# Edits to an antibody Fv against phosphoribosyl-ATP diphosphatase

The target is phosphoribosyl-ATP diphosphatase from Alphaproteobacteria: MINELVKIIRERKNSNPDKSYTSSLLSGGLDKCIDKLEEEFGELKESLNKKKNEVHETADLLYHLLVALEAADVKFEDVLKELEKRKEQSGLEEKNNRS

The starting Fv, numbered sequentially along each chain, is: VH: EVQLVESGGGLVQPGGSLRLSCAASGFTSKPDWMSWVRQAPGKGLEWVATILTFNDSPYYLDSVKGRFTISRDSSKNTLYLQMNSLRAEDTAVYYCAPHKPLGGMYWGQGTLVTVSS VL: DIQMTQSPSSLSASVGDRVTITCKASQNIYFLLAWYQQKPGKAPKTLIYLASTLQTGVPSRFSGSGSGTDFTLTISSLQPEDFATYFCLQLYEIPLTFGQGTKVEIK

In silico complex, binder last:
């Protein structure tokens, strides 16, 4: 699902802003995408404190994070590669400590 | 709890005008889209118009472009539909439907618009 | 514009039956599809969004599946309160478009 969402967002970056929310938000530029991301983080923070709608608010934040990354020309795949690099480095350090 | 109250429906002659309102309350998170959806008697659901909350960009069903105007007042959390040059085929129950791109749609109970001579 | 075609247009079923309703999109909409239930004289109610995510408060006998162009709503064991009309909606692009509806009637 995340990979499909990234595909949709990437396609929408070059699409007609009149066809979707994502295309319209991306056409507003990085600053607009960041403003929406801040708004969604505030809503998630409130949701976590009230223990209500946490899953929905997390999904909203993740969506707007992916949109903001695309607006900044940051590939989500590179974020995943960075996390994988850290896991592999930790595994190598653990192996070295065993020897 | 989300509460949506539509109002402004009624009986109007062809060529007339009506302004629909939807008062929204109880949201824990702000919707990204607010839409009007209509249902003619005995018929299915038809999307009419959408406004995006981040920039108030409006979108319309082709058959209502130039006749209907969607707008909102964020300070009152209210959605509007100004309907001009009404036609018999605009007769329907009109629902207010706020939603998010990745979420469910909330529905009001609707307001009836009847366009008849 | 994306056309949404539901099958069947109506069906008759008994309490306890497994009911399957399909919705076909005229182009790829990924998983951006929702299912609604509507009882006579009432507003629609969201059942499923993102093709398969159950709305809070909806009984687990409802489920959604599919992606791309072919989608299915399933009621695993039909209850008396499930006799209603069901609609799909694509949320992939404007204009937003609904299926024509499937009326589920008591046998």
């Amino acid at each position: 699902m995340i990979n499909e969402l990234v595909k949709i967002i990437r396609e929408r970056k070059n699409s007609n802003p009149d066809k979707s929310y994502t295309s319209s938000l991306l056409s507003g530029g990085l600053d607009k995408c960041i403003d929406k991301l801040e708004e969604e983080f505030g809503e998630l923070k409130e949701s976590l404190n009230k223990k209500k709608n946490e899953v929905h608010e997390t999904a909203d934040l993740l969506y707007h994070l992916l949109v903001a990354l695309e607006a900044a020309d940051v590939k989500f795949e590179d974020v995943l590669k960075e996390l994988e690099k850290r896991k592999e480095q930790s595994g190598l350090e653990e192996k070295n400590n065993r020897s | 709890e989300v509460q949506l109250v539509e109002s402004g429906g009624g009986l109007v002659q062809p060529g007339g005008s009506l302004r629909l309102s939807c008062a929204a309350s109880g949201f824990t998170s702000k919707p990204d889209w607010m839409s009007w959806v209509r249902q003619a008697p005995g018929k299915g659901l038809e999307w009419v118009a959408t406004i995006l909350t981040f920039n108030d960009s409006p979108y319309y069903l082709d058959s209502v472009k130039g006749r209907f105007t969607i707008s909102r007042d964020s300070s009152k959390n209210t959605l509007y539909l100004q309907m001009n040059s009404l036609r018999a085929e605009d007769t329907a129950v009109y629902y207010c439907a706020p939603h998010k791109p990745l979420g469910g749609m909330y529905w009001g109970q609707g307001t009836l618009v009847t366009v008849s001579s | 514009d994306i056309q949404m075609t539901q099958s069947p247009s109506s069906l008759s079923a008994s309490v306890g039956d497994r009911v399957t309703i399909t919705c076909k999109a005229s182009q790829n909409i990924y998983f951006l599809l929702a299912w609604y239930q509507q009882k006579p004289g009432k507003a629609p109610k969201t059942l499923i969004y993102l093709a398969s995510t159950l709305q809070t408060g909806v009984p687990s006998r409802f489920s959604g599946s599919g992606s791309g162009t072919d989608f299915t709503l399933t009621i695993s064991s039909l209850q008396p309160e499930d006799f209603a009309t069901y609609f799909c909606l694509q949320l992939y692009e404007i204009p937003l478009t609904f299926g024509q509806g499937t009326k589920v009637e008591i046998k």

All structures and binding outcomes described here are computed predictions, not measurements.

Variant 1. Light-chain Y92->R/I94->S edits CDR-L3, where Y92 lies against target R12 and I94 against target K19. Judged against the starting design, the first reference, the predicted hold is neither firmer nor looser. R92 forms a salt bridge with target E11 but no longer rests on R12. Both positions keep their backbone hydrogen bonds, which may explain the tolerance.

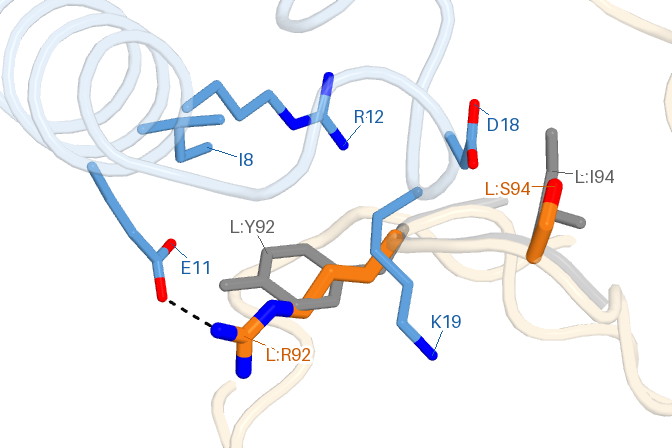
Light-chain Y92->R/I94->S near target E11, R12 and K19, with old side chains gray, new ones orange and target residues blue. Dashes in these pictures mark polar contacts in a single prediction; a bond that most other predictions lack is treated as absent in the text.

Variant 2. Heavy-chain M105->R replaces a CDR-H3 residue with no persistent target contact. This edit is predicted to leave the binder gripping more tightly, and the variant becomes the reference. R105 also stays clear of the target, while light-chain Y30 gains packing against target E11. The effect is presumably indirect, as the contacts do not explain it.

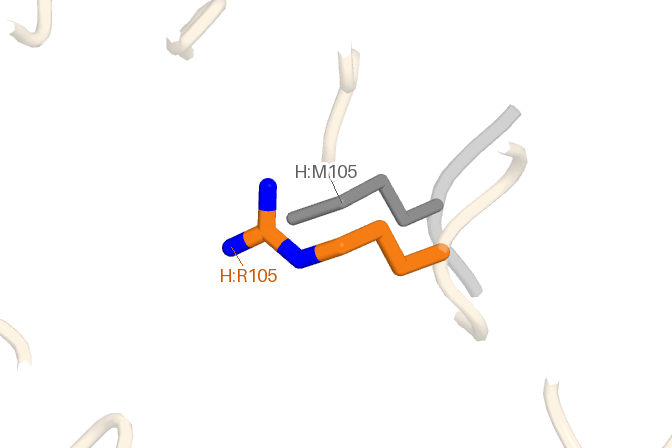
Heavy-chain M105->R, with no target residue near enough to be drawn.

Variant 3. Heavy-chain W33->L with light-chain I94->F changes residues lying against target Y21 and K19, respectively. The binder is predicted to outbind the reference, and both edits are carried forward. L33 still meets Y21, and F94 spreads across K19 and S20, although heavy-chain K100 loses its salt bridge to target D60. The broader packing may help, but neither edit can be credited alone.

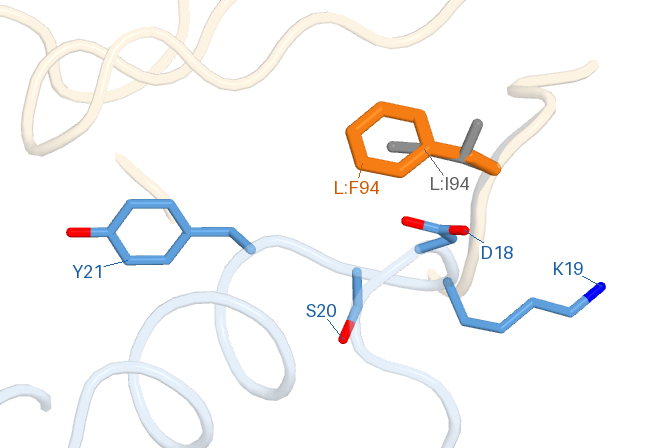
Light-chain I94->F beside target K19, S20 and Y21.

Variant 4. Light-chain L32->K/Y49->S replaces a leucine that grazes target I8 and a framework tyrosine hydrogen-bonded to target H56. The variant is predicted to bind worse and is dropped. S49 loses that bond, and K32 brings a charge near the nonpolar I8; either could be costly. The salt bridge from heavy-chain K100 to target D60 returns, as in many later variants, without an overall gain.

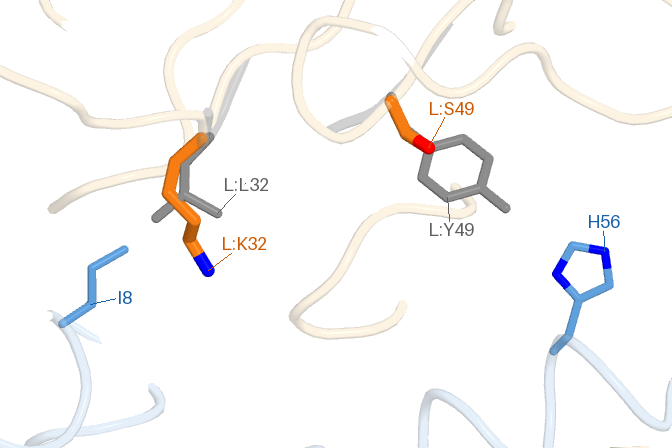
Light-chain L32->K/Y49->S with target I8 and H56.

Variant 5. Light-chain F31->G/L32->Y edits CDR-L1, where F31 covers target M1, E4, L5 and I8, and L32 only brushes I8. Against the reference, the modelled hold is far looser, and the edits are discarded. Y32 settles against I8, but G31 loses touch with the target and heavy-chain L102 leaves target L5. Uncovering this largely hydrophobic patch is the likely cost.

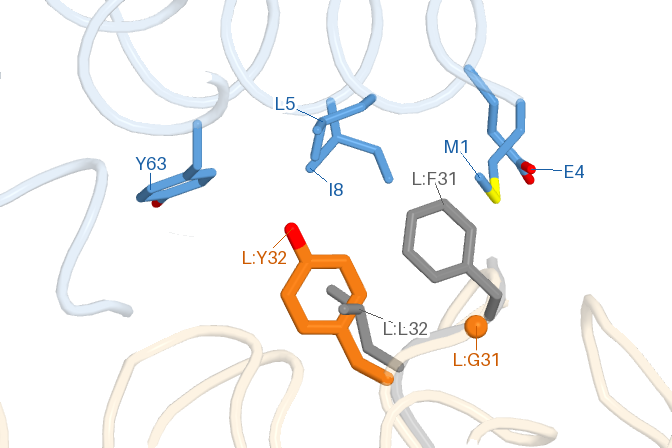
Light-chain F31->G/L32->Y with target M1, E4, L5 and I8.

Variant 6. Heavy-chain F54->S with light-chain E93->D replaces a CDR-H2 ring nestled among target Y21, S24, L25 and K36, and a glutamate resting on target K19. The pair is predicted to leave the binder attached less tightly, so the reference stands. D93 forms salt bridges with target R12 and K19, but S54 merely skims L25. The lost aromatic packing probably outweighs the new charge pairs.

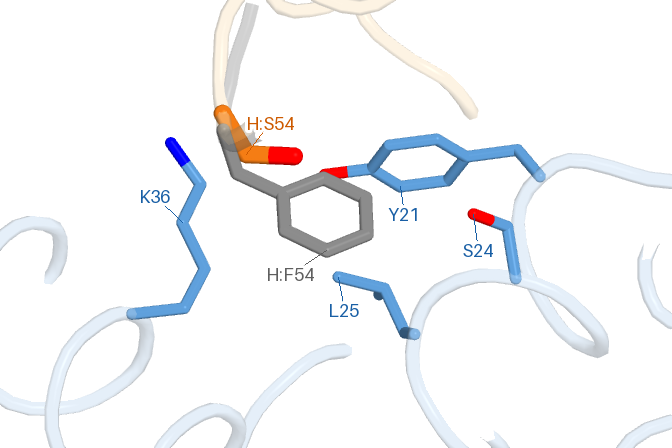
Heavy-chain F54->S with target Y21, S24, L25 and K36.

Variant 7. Light-chain E93->D/F94->I shortens the acid beside target K19 and restores isoleucine where F94 meets K19 and S20. The binder is expected to roughly match the reference, which is retained. D93 again pairs with target R12 and K19, while I94 loses S20 but keeps the backbone hydrogen bond to K19. These changes may cancel or may each be minor, and they point to heavy-chain F54->S as the liability in variant 6.

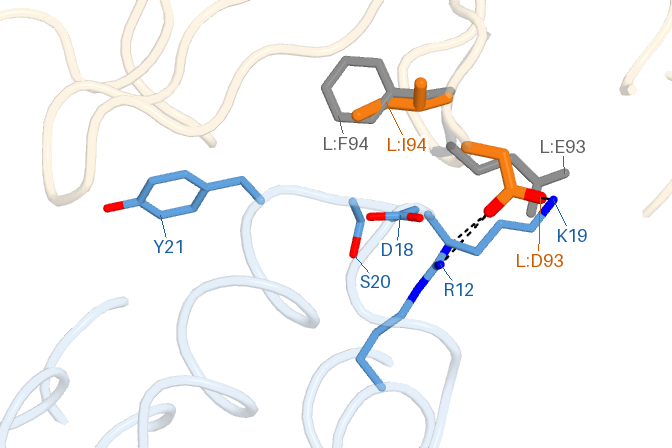
Light-chain E93->D/F94->I with target R12, K19 and S20.

Variant 8. Heavy-chain L52->F with light-chain F94->I changes a leucine against target Y21 and the ring against target K19 and S20. The variant is predicted to bind about as well as the reference and is not adopted. F52 reaches target S20 and S24 as well as Y21, whereas I94 gives up S20 and heavy-chain Y59 loses its hydrogen bond to the target P17 backbone. Gains and losses plausibly balance.

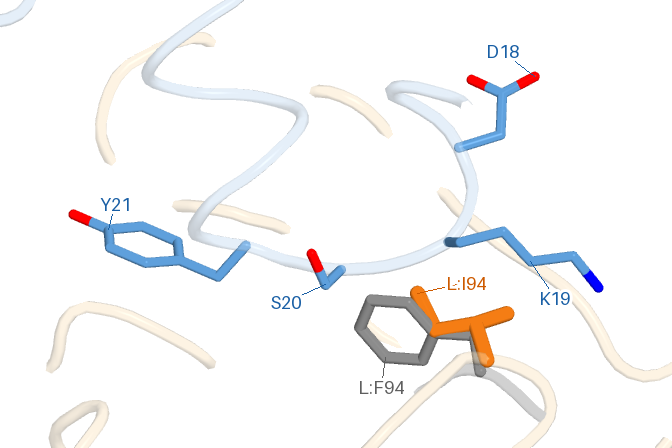
Light-chain F94->I beside target K19, S20 and Y21.

Variant 9. Heavy-chain F54->L with light-chain Y92->L replaces the rings lying against target Y21, S24, L25 and K36 and against target R12, respectively. The computed hold is looser than that of the reference, which stays. L54 retains only L25, and L92 makes glancing contacts without the backbone hydrogen bond to R12. Hydrophobicity alone seems insufficient at position 54, though either edit may contribute.

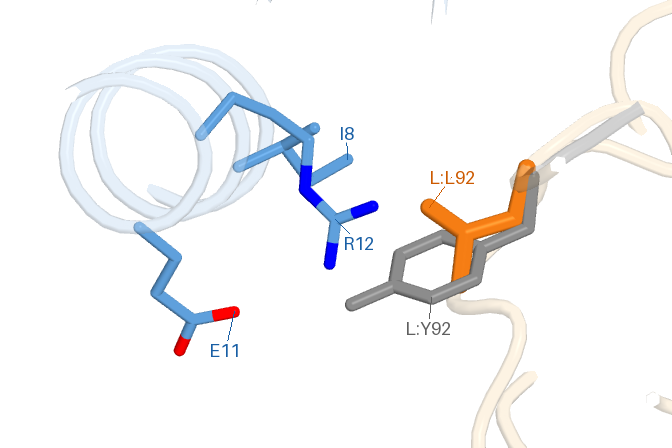
Light-chain Y92->L with target I8, E11 and R12.

Variant 10. Heavy-chain F54->E with light-chain F31->D substitutes acids for the rings covering the target patches around L25 and L5, respectively. The edits are predicted to leave the binder holding far less tightly and are rejected. E54 keeps L25 but sits near target E39, and D31 loses its packing and lies near target E4. Charge repulsion probably compounds the loss of both rings.

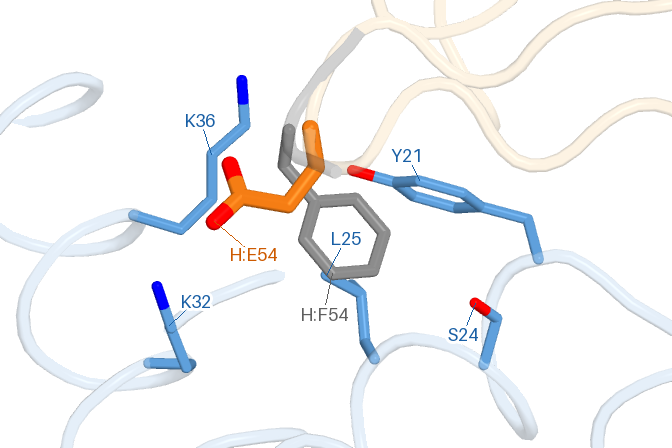
Heavy-chain F54->E with target Y21, S24, L25 and K36.

Variant 11. Heavy-chain P101->N with light-chain F31->T changes a CDR-H3 proline set against target Y21 and Y63, and the ring over target M1, E4, L5 and I8. The binder is predicted to underperform the reference and is set aside. N101 keeps both tyrosines and adds a hydrogen bond to Y63, but T31 makes no lasting contact and heavy-chain L102 again leaves target L5. Position 31 is therefore the likelier cause.

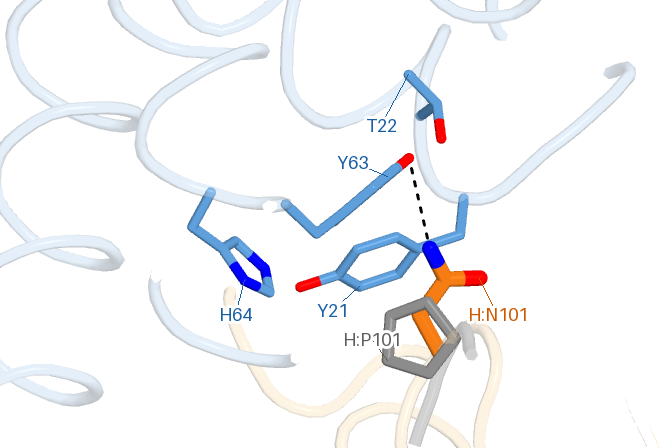
Heavy-chain P101->N with target Y21 and Y63.

Variant 12. Heavy-chain L52->I with light-chain F31->I alters the residues facing target Y21 and the target's N-terminal patch, respectively. The variant is predicted to bind worse, leaving the reference unchanged. I52 preserves the Y21 contact, but I31 reaches only target M1, and light-chain Y30 loses its hydrogen bond to target E11. A branched aliphatic side chain apparently cannot cover the surface that phenylalanine does.

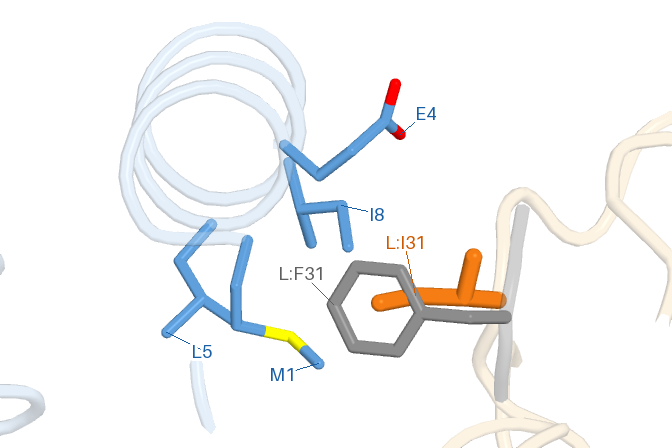
Light-chain F31->I with target M1, E4, L5 and I8.

Variant 13. Heavy-chain P101->G with light-chain L32->F replaces the proline against target Y21 and Y63 and the leucine at the edge of target I8. Compared with the reference, the predicted hold is much looser, and neither edit is kept. F32 leans on I8, but G101 loses both tyrosines. That lost packing, perhaps with added loop flexibility, is a plausible cause, although variant 5 also pairs a ring at position 32 with a large predicted loss.

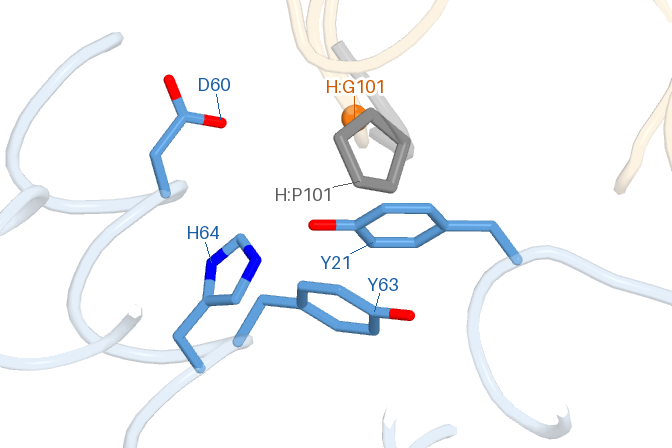
Heavy-chain P101->G with target Y21, D60, Y63 and H64.

Variant 14. Heavy-chain F54->R with light-chain F94->L replaces the ring among target Y21, S24, L25 and K36 and the ring on target K19 and S20. The pair is expected to leave the binder bound far less tightly and is dropped. R54 touches L25 and hydrogen-bonds to S24 but loses Y21 and K36. Because L94 keeps K19 much as the tolerated isoleucine does, position 54 probably accounts for most of the decline.

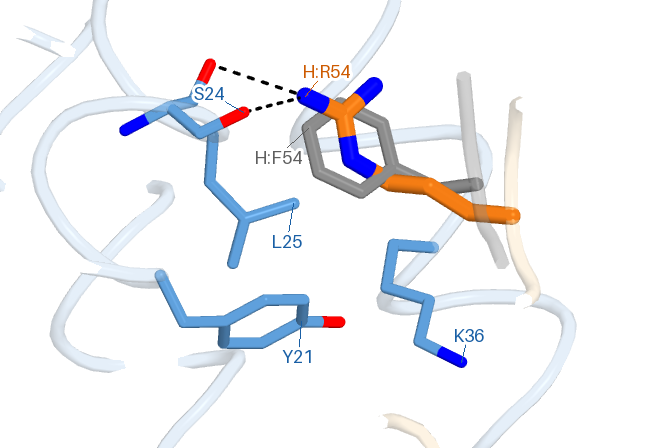
Heavy-chain F54->R with target Y21, S24, L25 and K36.

Variant 15. Light-chain Y92->M replaces the tyrosine that rests on target R12 and shares a backbone hydrogen bond with it. The binder is predicted to be about level with the reference, which is kept. M92 loses the packing but preserves the bond. As in variant 1, the ring appears dispensable while that bond survives.

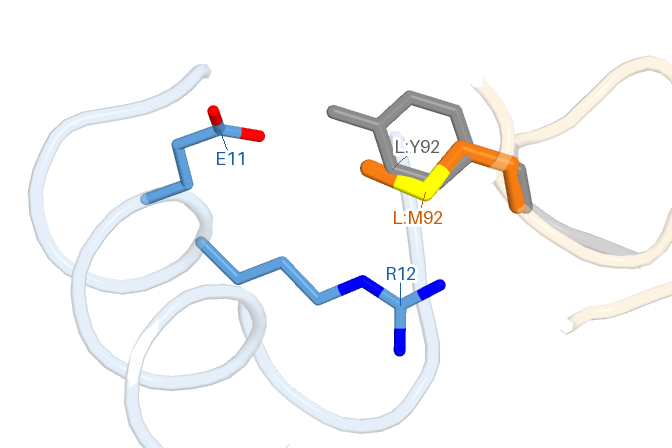
Light-chain Y92->M with target E11 and R12.

Variant 16. Heavy-chain Y59->I/G104->P changes a tyrosine that lies against target D18 and hydrogen-bonds to the P17 backbone, and a CDR-H3 glycine with no stable target contact. The variant is predicted to bind better and becomes the reference. I59 only grazes D18 and P104 stays off the target, so the contacts offer no explanation. Proline may stiffen the loop, but neither edit is tested alone.

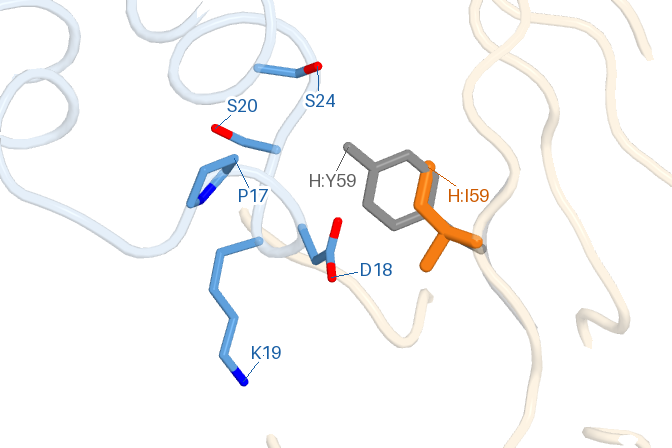
Heavy-chain Y59->I with target P17, D18 and K19.

Variant 16 is the best design overall and is predicted to bind far better than the start. It carries heavy-chain W33->L/Y59->I/G104->P/M105->R and light-chain I94->F.

Its sequence is: VH: EVQLVESGGGLVQPGGSLRLSCAASGFTSKPDLMSWVRQAPGKGLEWVATILTFNDSPIYLDSVKGRFTISRDSSKNTLYLQMNSLRAEDTAVYYCAPHKPLGPRYWGQGTLVTVSS VL: DIQMTQSPSSLSASVGDRVTITCKASQNIYFLLAWYQQKPGKAPKTLIYLASTLQTGVPSRFSGSGSGTDFTLTISSLQPEDFATYFCLQLYEFPLTFGQGTKVEIK

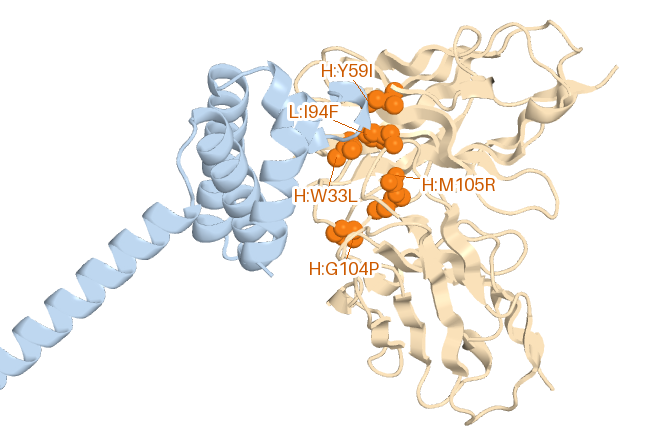
The final complex, with the target pale blue, the binder pale orange and side chains that differ from the start as orange spheres.

The predictions favor phenylalanine at heavy-chain 54, against target Y21, S24, L25 and K36, and at light-chain 31, against target E4, L5 and I8. Every variant replacing either has weaker predicted binding, although each includes a second edit. They also favor proline at heavy-chain 101, against target Y21 and Y63, with nonpolar side chains at heavy-chain 33, 52 and 102 completing the packing. Heavy-chain D32 and K100, never edited, supply salt bridges to target K36 and to E40 and E43, respectively. At light-chain 92 and 94, backbone hydrogen bonds to target R12 and K19 seem to matter more than side-chain identity, and CDR-H3 positions off the interface are worth varying. The predictions disfavor small, aliphatic or charged replacements for the two key rings, glycine at heavy-chain 101, and trading broad packing for extra polar contacts.